# Designing a minibinder against a Flavobacterium lipocalin family protein

The target is a lipocalin family protein from Flavobacterium sp., or possibly one domain of it.

Target sequence: MKTIILVSLFFLQFQTSDLVGKWSFSKFEPSKNLDNESKAIASNAFSKFSFEFRNDATYDMNKSRKKESGTWKTEAGFIVTTNSDGFTDKIKFIQKHKDTLRLEIEAGDFIVFNRAQ

Starting binder: SKKEYLKRILKRFFRRLFVGLLSRLGEAAPAPGPSPDAVRRALEELLELLEEFLDFLRQLDAVD

Structure prediction before any mutation:
């Protein structure tokens, strides 16, 4: 295996550090063209959620009126969470920049989050 | 239609939220002699989440 490939794989193993931080809703990216009113309704629903990933592998999530907590890790382009009740969820993500996180709802439909201060 | 597409997106988003609540309700229900207050609280949270979801669906139906 070439040195460049090994360095690239090693760098990919450290991608979890780019997820550490607080994340707040930025926008809804639908795969279909929607009128602004319909997009605003969906965006309002999504805007009620924010979350924090910590370097100790714990997370908190604000869900409208309720908080959820647990542990998190990554698996090849997925965020894997296990909440305090023991339920595991897998969320596909794309991160092209360290301060922007795109979570896939369905194929081609994303909720975009920005890193909060 | 675009309304049905968006309803499906919201349904999938809220489904992720329901899973955790359904688990808490299931644990309360199967336990021998579960606290009536614990069951009531889980049901109230589930109904609050469902009402929020239905409210967004009603908003979408109102769009011309």
């Amino acid at each position: 295996m070439k040195t460049i490939i090994l360095v690239s794989l090693f760098f990919l193993q450290f991608q979890t550090s780019d997820l550490v931080g607080k994340w707040s809703f930025s926008k809804f990216e639908p795969s279909k063209n929607l009128d602004n009113e319909s997009k605003a309704i969906a965006s309002n629903a999504f805007s009620k959620f924010s979350f924090e990933f910590r370097n100790d592998a714990t997370y908190d999530m604000n869900k409208s009126r309720k908080k959820e907590s647990g542990t998190w890790k990554t698996e090849a382009g997925f965020i894997v969470t296990t909440n305090s009740d023991g339920f595991t969820d897998k969320i596909k993500f794309i991160q092209k920049h360290k301060d922007t996180l795109r979570l896939e709802i369905e194929a081609g439909d994303f909720i975009v989050f920005n890193r909060a201060q | 239609s675009k309304k049905e597409y968006l309803k499906r997106i919201l349904k999938r988003f809220f489904r992720r939220l329901f899973v955790g609540l359904l688990s808490r309700l299931g644990e309360a229900a199967p336990a021998p002699g579960p606290s009536p207050d614990a069951v009531r609280r889980a049901l109230e949270e589930l109904l609050e989440l469902l009402e929020e979801f239905l409210d967004f669906l009603r908003q979408l139906d109102a769009v011309d």

Every structure here is a computed model of the two proteins together, and every outcome is a prediction rather than a measurement.

## The binder's first helix and the surface around target Phe87

The first variant combines L17F, in the binder's first helix, with V63A, in its C-terminal loop. The starting design has no reliable placement on the target, so neither old residue has contacts to report. Predicted affinity stays about the same. The variant cannot be placed with confidence either, and the starting sequence remains the working design.

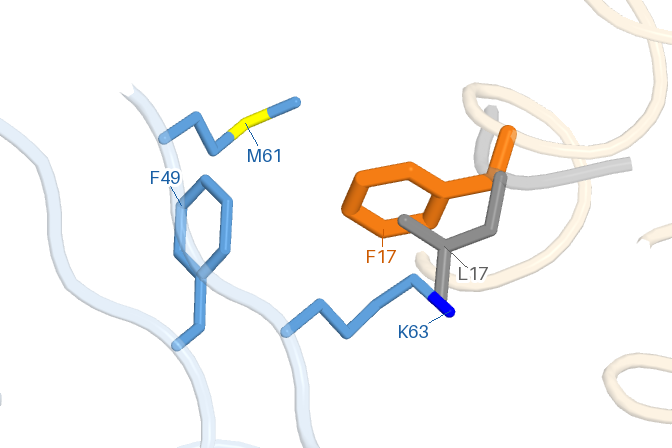
L17F near target Phe49, Met61 and Lys63, with the old side chain gray, the new one orange and target residues blue. Each close-up shows one of several predicted models, with close polar atoms joined by dashes; the discussion ignores those that don't recur across predictions.

Next come R12K and V19A, both in the first helix, where the old contacts are again unknown. This variant is predicted to bind better and becomes the working design. The binder now has a defined site, with its Lys12 against target Ile105 and Glu106 and its Ala19 on target Phe87. A small alanine may let the helix approach that ring more closely, but either mutation could be responsible.

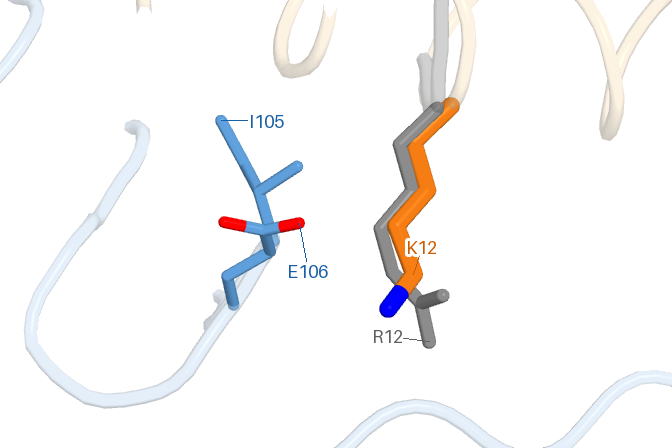
R12K beside target Ile105 and Glu106.

S23F changes a binder serine that only grazes target Asp85. Predicted affinity is far higher, and the mutation is kept. Binder Phe23 lies on target Gly86 and Phe87. Glycine leaves its backbone exposed to a flat ring, and the neighboring phenylalanine offers more nonpolar surface, so an aromatic side chain probably covers a patch that serine cannot. A close approach between the negative charges of binder Glu27 and target Asp85 also disappears, which may help.

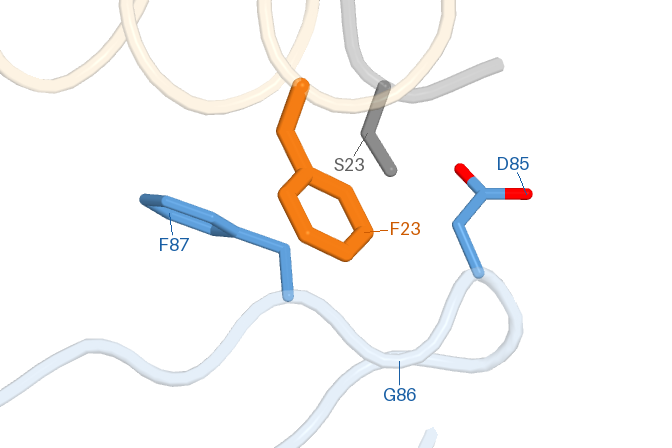
S23F with target Asp85, Gly86 and Phe87.

## The target loops around Pro30 and Asp85

Y5F, L17Q and L60V arrive together. Binder Tyr5 rests against target Pro30, Lys32, Leu34 and Asp109, and hydrogen-bonds to Ser31 and Asp109. Binder Leu17 contacts target Phe49, while Leu60, in the binder's second helix, meets target Ser38 and Ile41. The combination is computed to be favorable, and all three mutations enter the working design.

Binder Phe5 keeps the ring's packing without the hydrogen bonds, which suggests that those bonds are dispensable. Binder Gln17 just reaches target Lys63, and Val60 retains target Ile41. Elsewhere, binder Arg8 and Phe13 gain packing against target Glu106 and Ala45, respectively, while binder Leu6 and Leu10 lose some. The helix may be settling differently, but no single mutation can be credited.

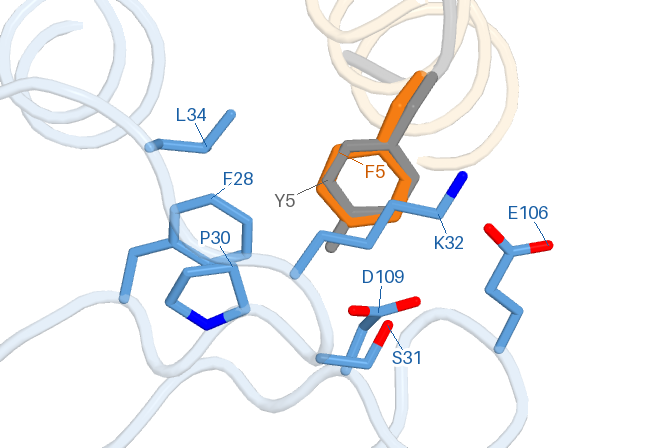
Y5F among target Pro30, Ser31, Lys32, Leu34 and Asp109.

The next variant carries R8K and F23K. Binder Arg8 packs against target Glu106 and forms a salt bridge with it, and binder Phe23 covers target Gly86 and Phe87. The pair is predicted to bind worse and is dropped. Binder Lys8 hardly reaches target Glu106, although binder Lys12 picks up a salt bridge there. Binder Lys23 contacts target Asp85 and Phe87 and hydrogen-bonds to the Asp85 backbone, but leaves Gly86. These polar gains may not repay the loss of the ring and of arginine's reach.

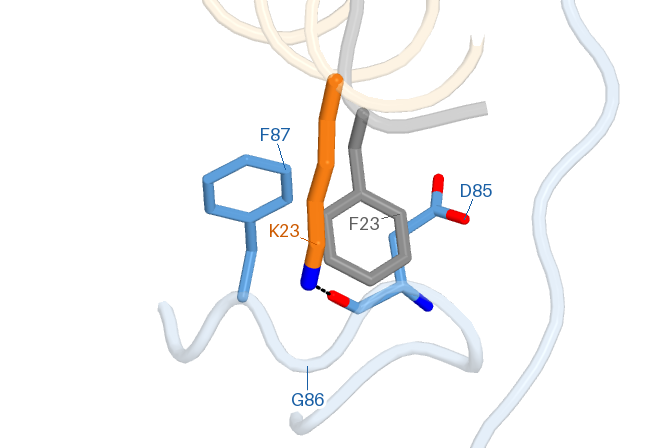
F23K near target Asp85, Gly86 and Phe87, with the old binder laid onto the new pose.

F5Q and F23Y alter the binder ring that meets target Pro30, Lys32, Leu34 and Asp109 and the one over target Gly86 and Phe87. Predicted affinity is lower, so both phenylalanines stay. Binder Gln5 holds only target Lys32 and Leu34, and binder Arg8 and Ile9 lose their packing against target Glu106. Binder Tyr23 keeps the old contacts and adds target Asp85. That makes F5Q the likelier cause, though a cost from the tyrosine hydroxyl cannot be excluded.

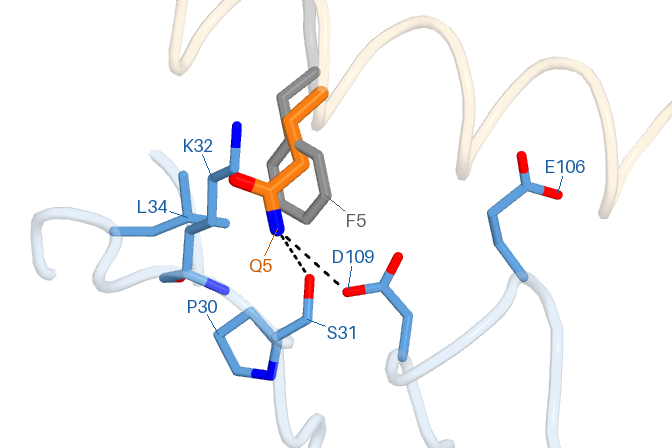
F5Q with target Pro30, Lys32, Leu34, Glu106 and Asp109.

## The target helix around Ile41 and the edges of the site

G20A and V63L each enlarge a binder residue: Gly20 skims target Phe87, and Val63 leans on target Glu37. The change is predicted to be advantageous, and both mutations are carried forward. Binder Ala20 now sits against target Phe87, and binder Leu63 spans target Glu37, Ser38 and Ile41. Binder Gln17 also gains a hydrogen bond to target Lys63, and binder Arg24 a salt bridge to target Asp85. Both mutations plausibly fill spare room, and alanine favors a helix more than glycine does, but their shares are unknown.

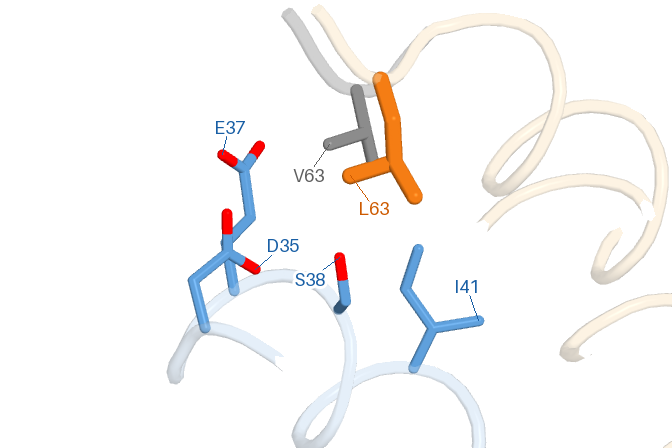
V63L alongside target Glu37, Ser38 and Ile41.

Another variant combines F14V, V60Y and L63E. Binder Phe14 has only marginal contact with target Ala45 and Lys63, Val60 meets target Ile41, and Leu63 covers target Glu37, Ser38 and Ile41. It is predicted to bind far worse and is set aside. With no reliable pose, the cause is uncertain. Glutamate could be repelled by target Glu37, tyrosine could crowd target Ile41, or valine could weaken the binder's own fold.

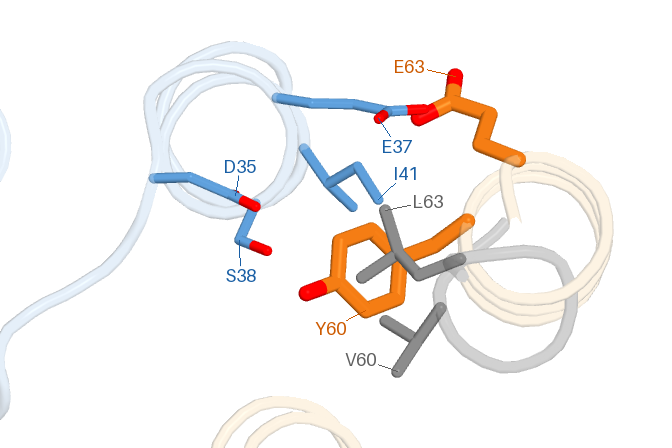
L63E and V60Y near target Glu37, Ser38 and Ile41, with the variant laid onto the earlier design's pose.

E27K reverses the charge of a binder residue that brushes target Asp85. The mutation is predicted to be tolerated, with no clear gain, and the working design keeps Glu27. Binder Lys27 packs against target Asp85 and hydrogen-bonds to its backbone. Such a contact may be worth little at the rim, where water competes for polar groups.

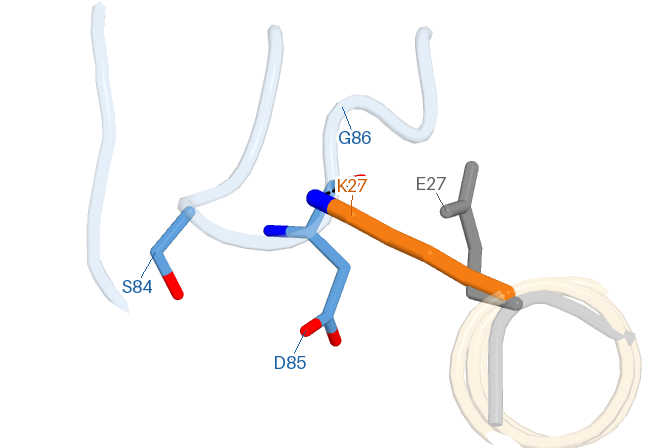
E27K next to target Ser84, Asp85 and Gly86.

## The binder's N-terminal turns and second helix

K2I replaces a binder lysine that forms a salt bridge with target Asp35, and F14I replaces the ring that lightly touches target Ala45 and Lys63. Together they are computed to be strongly unfavorable, and neither is kept. The binder no longer takes a dependable position. The missing charge pair could matter, as could a beta-branched residue at position 14 disturbing the binder's helix.

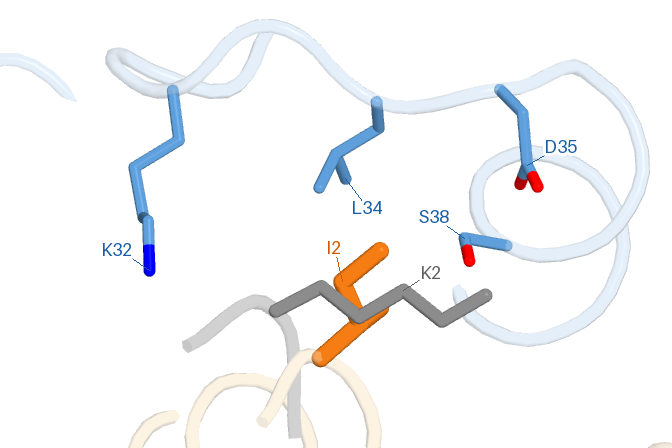
K2I near target Lys32, Leu34, Asp35 and Ser38.

L6N changes just one binder residue, a leucine resting on target Ser38. Predicted affinity is far lower, so Leu6 stays. The variant has no trustworthy pose. Asparagine is shorter, polar and a poor helix former, so it may undermine both this contact and the helix carrying it. A residue with modest target contact can still be very sensitive to mutation.

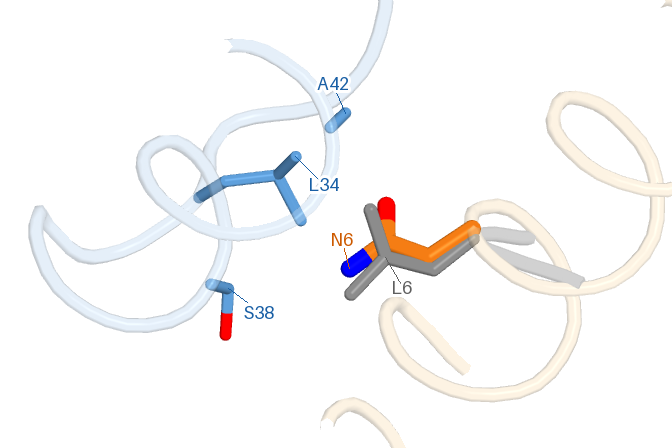
L6N with target Leu34, Ser38 and Ala42, the variant superimposed on the earlier design's pose.

F5I is paired with L49R. Binder Phe5 lies across target Pro30, Lys32, Leu34 and Asp109, whereas binder Leu49 scarcely meets target Lys63. This variant is predicted to bind much worse and is discarded. Binder Ile5 retains only target Lys32, Arg49 merely grazes target Ser64 and Lys66, and binder Gln17 loses its hydrogen bond to target Lys63. Like glutamine, isoleucine covers less than the ring does, so hydrophobicity alone seems insufficient at position 5. The new charge at 49 may also disturb the binder's internal packing.

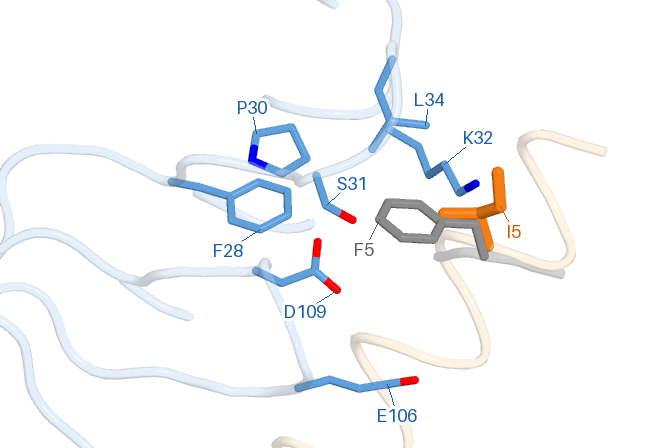
F5I among target Pro30, Lys32, Leu34 and Asp109.

K2L, A20R and E52L come as a set. Binder Lys2 and Glu52 form salt bridges with target Asp35 and Lys63, respectively, and binder Ala20 sits against target Phe87. The set is predicted to be severely damaging and is not adopted. No convincing pose remains to explain why. Arginine may be too large for alanine's space, and neither leucine can maintain a salt bridge.

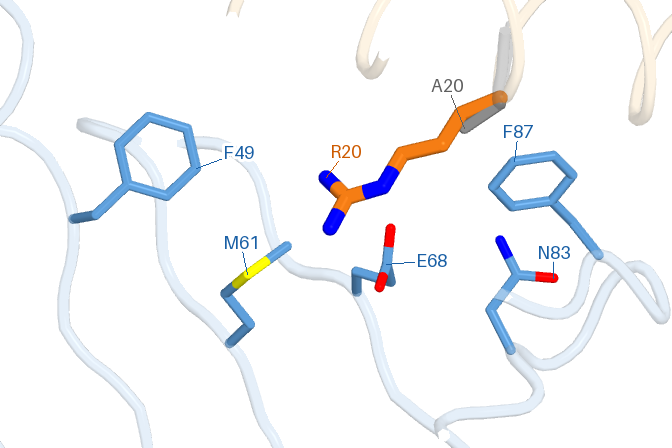
A20R near target Phe49, Met61, Glu68, Asn83 and Phe87, with the variant placed on the earlier design's pose.

## The surface around target Ala45

F14I appears again, now with F56A. Binder Phe14 is at the fringe of target Ala45 and Lys63, and binder Phe56 lies against target Asn44 and Ala45. Predicted affinity is much lower, and the working design is unchanged. Binder Ile14 has no consistent target contact, and Ala56 only skims target Ile41. Lost packing at 56 is one plausible cause. However, every variant replacing Phe14 fares far worse, hinting at a structural role, although that position is never changed alone.

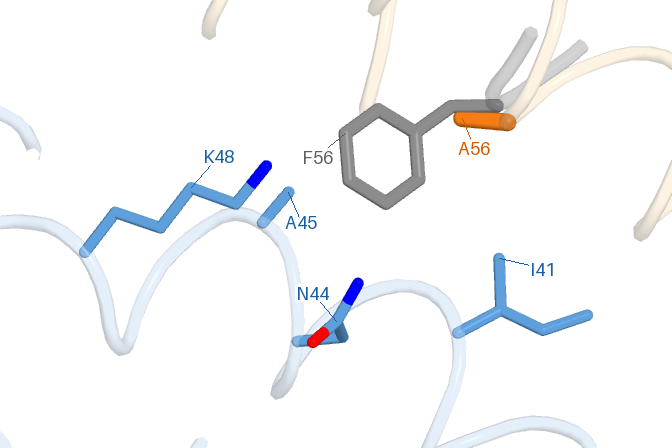
F56A with target Ile41, Asn44, Ala45 and Lys48.

F56L, on its own, replaces the same binder ring over target Asn44 and Ala45. The variant is predicted to bind about as well, and Phe56 is retained. Binder Leu56 still packs against target Ala45, which suggests that a sizable nonpolar side chain is enough here.

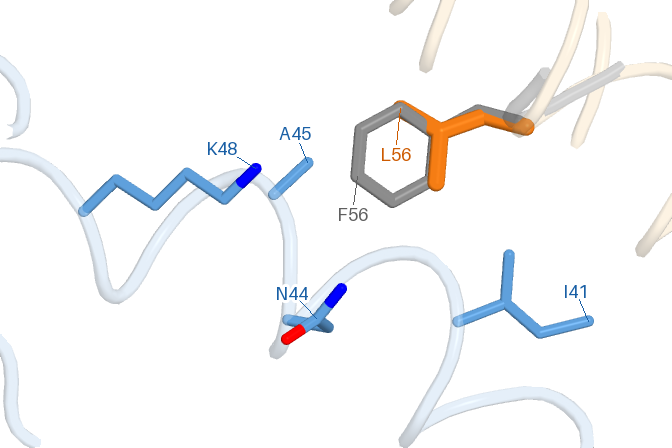
F56L beside target Ile41, Asn44, Ala45 and Lys48.

F5Y, L10Y and F13Y put tyrosines along the binder's first helix. Phe5 contacts target Pro30, Lys32, Leu34 and Asp109, Leu10 just reaches target Ala42 and Ala45, and Phe13 nestles among target Ala45, Phe46, Phe49 and Ile111. The combination is computed to be highly unfavorable and is rejected.

Binder Tyr5 regains hydrogen bonds to target Ser31 and Asp109, Tyr10 presses on target Ala45 and Phe46, and Tyr13 loses target Ala45. Binder Gln17 also loses its contacts with target Phe49 and Lys63. Tyr5 is present in earlier working designs, so added bulk at 10 or a hydroxyl in the nonpolar pocket at 13 seems more suspect, though neither is isolated.

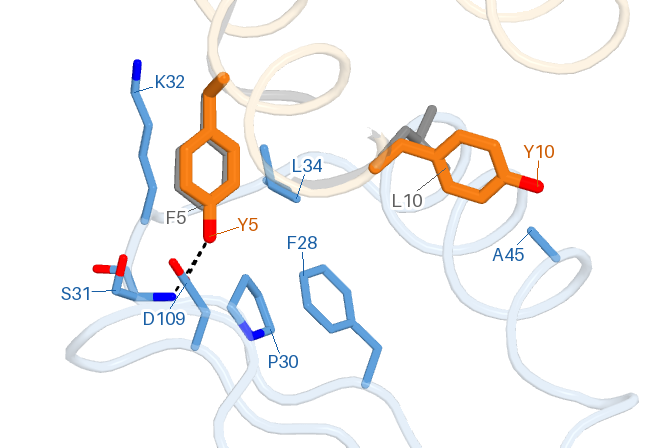
F5Y and L10Y with target Pro30, Ser31, Leu34, Ala45 and Asp109.

## The whole interface

The best design is the one reached with G20A and V63L. It carries Y5F, R12K, L17Q, V19A, G20A, S23F, L60V and V63L, has a confidently modeled interface, and is predicted to bind far better than the start.

Final binder: SKKEFLKRILKKFFRRQFAALLFRLGEAAPAPGPSPDAVRRALEELLELLEEFLDFLRQVDALD

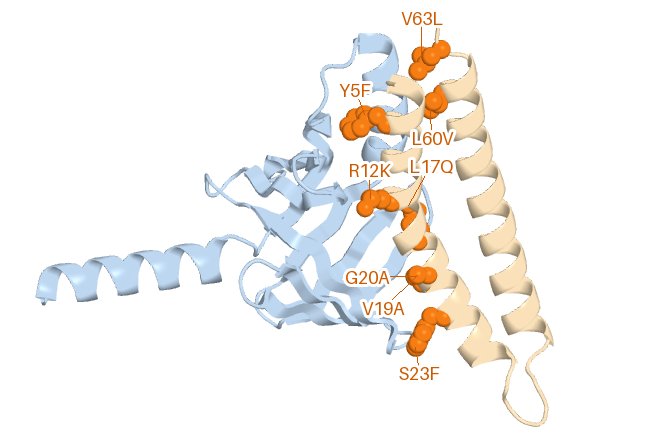
The final complex, with the target pale blue, the binder pale orange and side chains that differ from the start as orange spheres.

The predictions favor a first helix with well-placed aromatic rings. The clearest case is binder Phe23 over target Gly86 and Phe87, with small alanines at binder positions 19 and 20 against the same target ring. Binder Phe5 covers the target's Pro30 to Leu34 loop, and binder Phe13 occupies the patch formed by target Ala45, Phe46, Phe49 and Ile111. Between them, leucine is strongly preferred to asparagine at position 6, and binder Ile9, never varied, contacts target Phe28 and Ile105. Along the target helix from Glu37 to Ala45, the favored binder presents nonpolar side chains: phenylalanine or leucine at 56, valine at 60 and leucine at 63.

Complementary charges surround this packing in the model. Binder Lys2 pairs with target Asp35, Arg8 and Lys12 with target Glu106, Arg16 with target Asp89, Arg24 with target Asp85, Glu48 with target Lys66, and Glu52 with target Lys63. Their individual worth is untested, and an added polar contact at binder position 27 brings no clear predicted benefit.

Beyond L6N, the warnings all come from combined mutations and are less certain. The predictions favor keeping the rings at binder positions 5, 14 and 23 and the existing salt bridges, while avoiding bulky replacements at 10, 20 and 60, a hydroxyl at 13, alanine at 56, and charges at 49 and 63.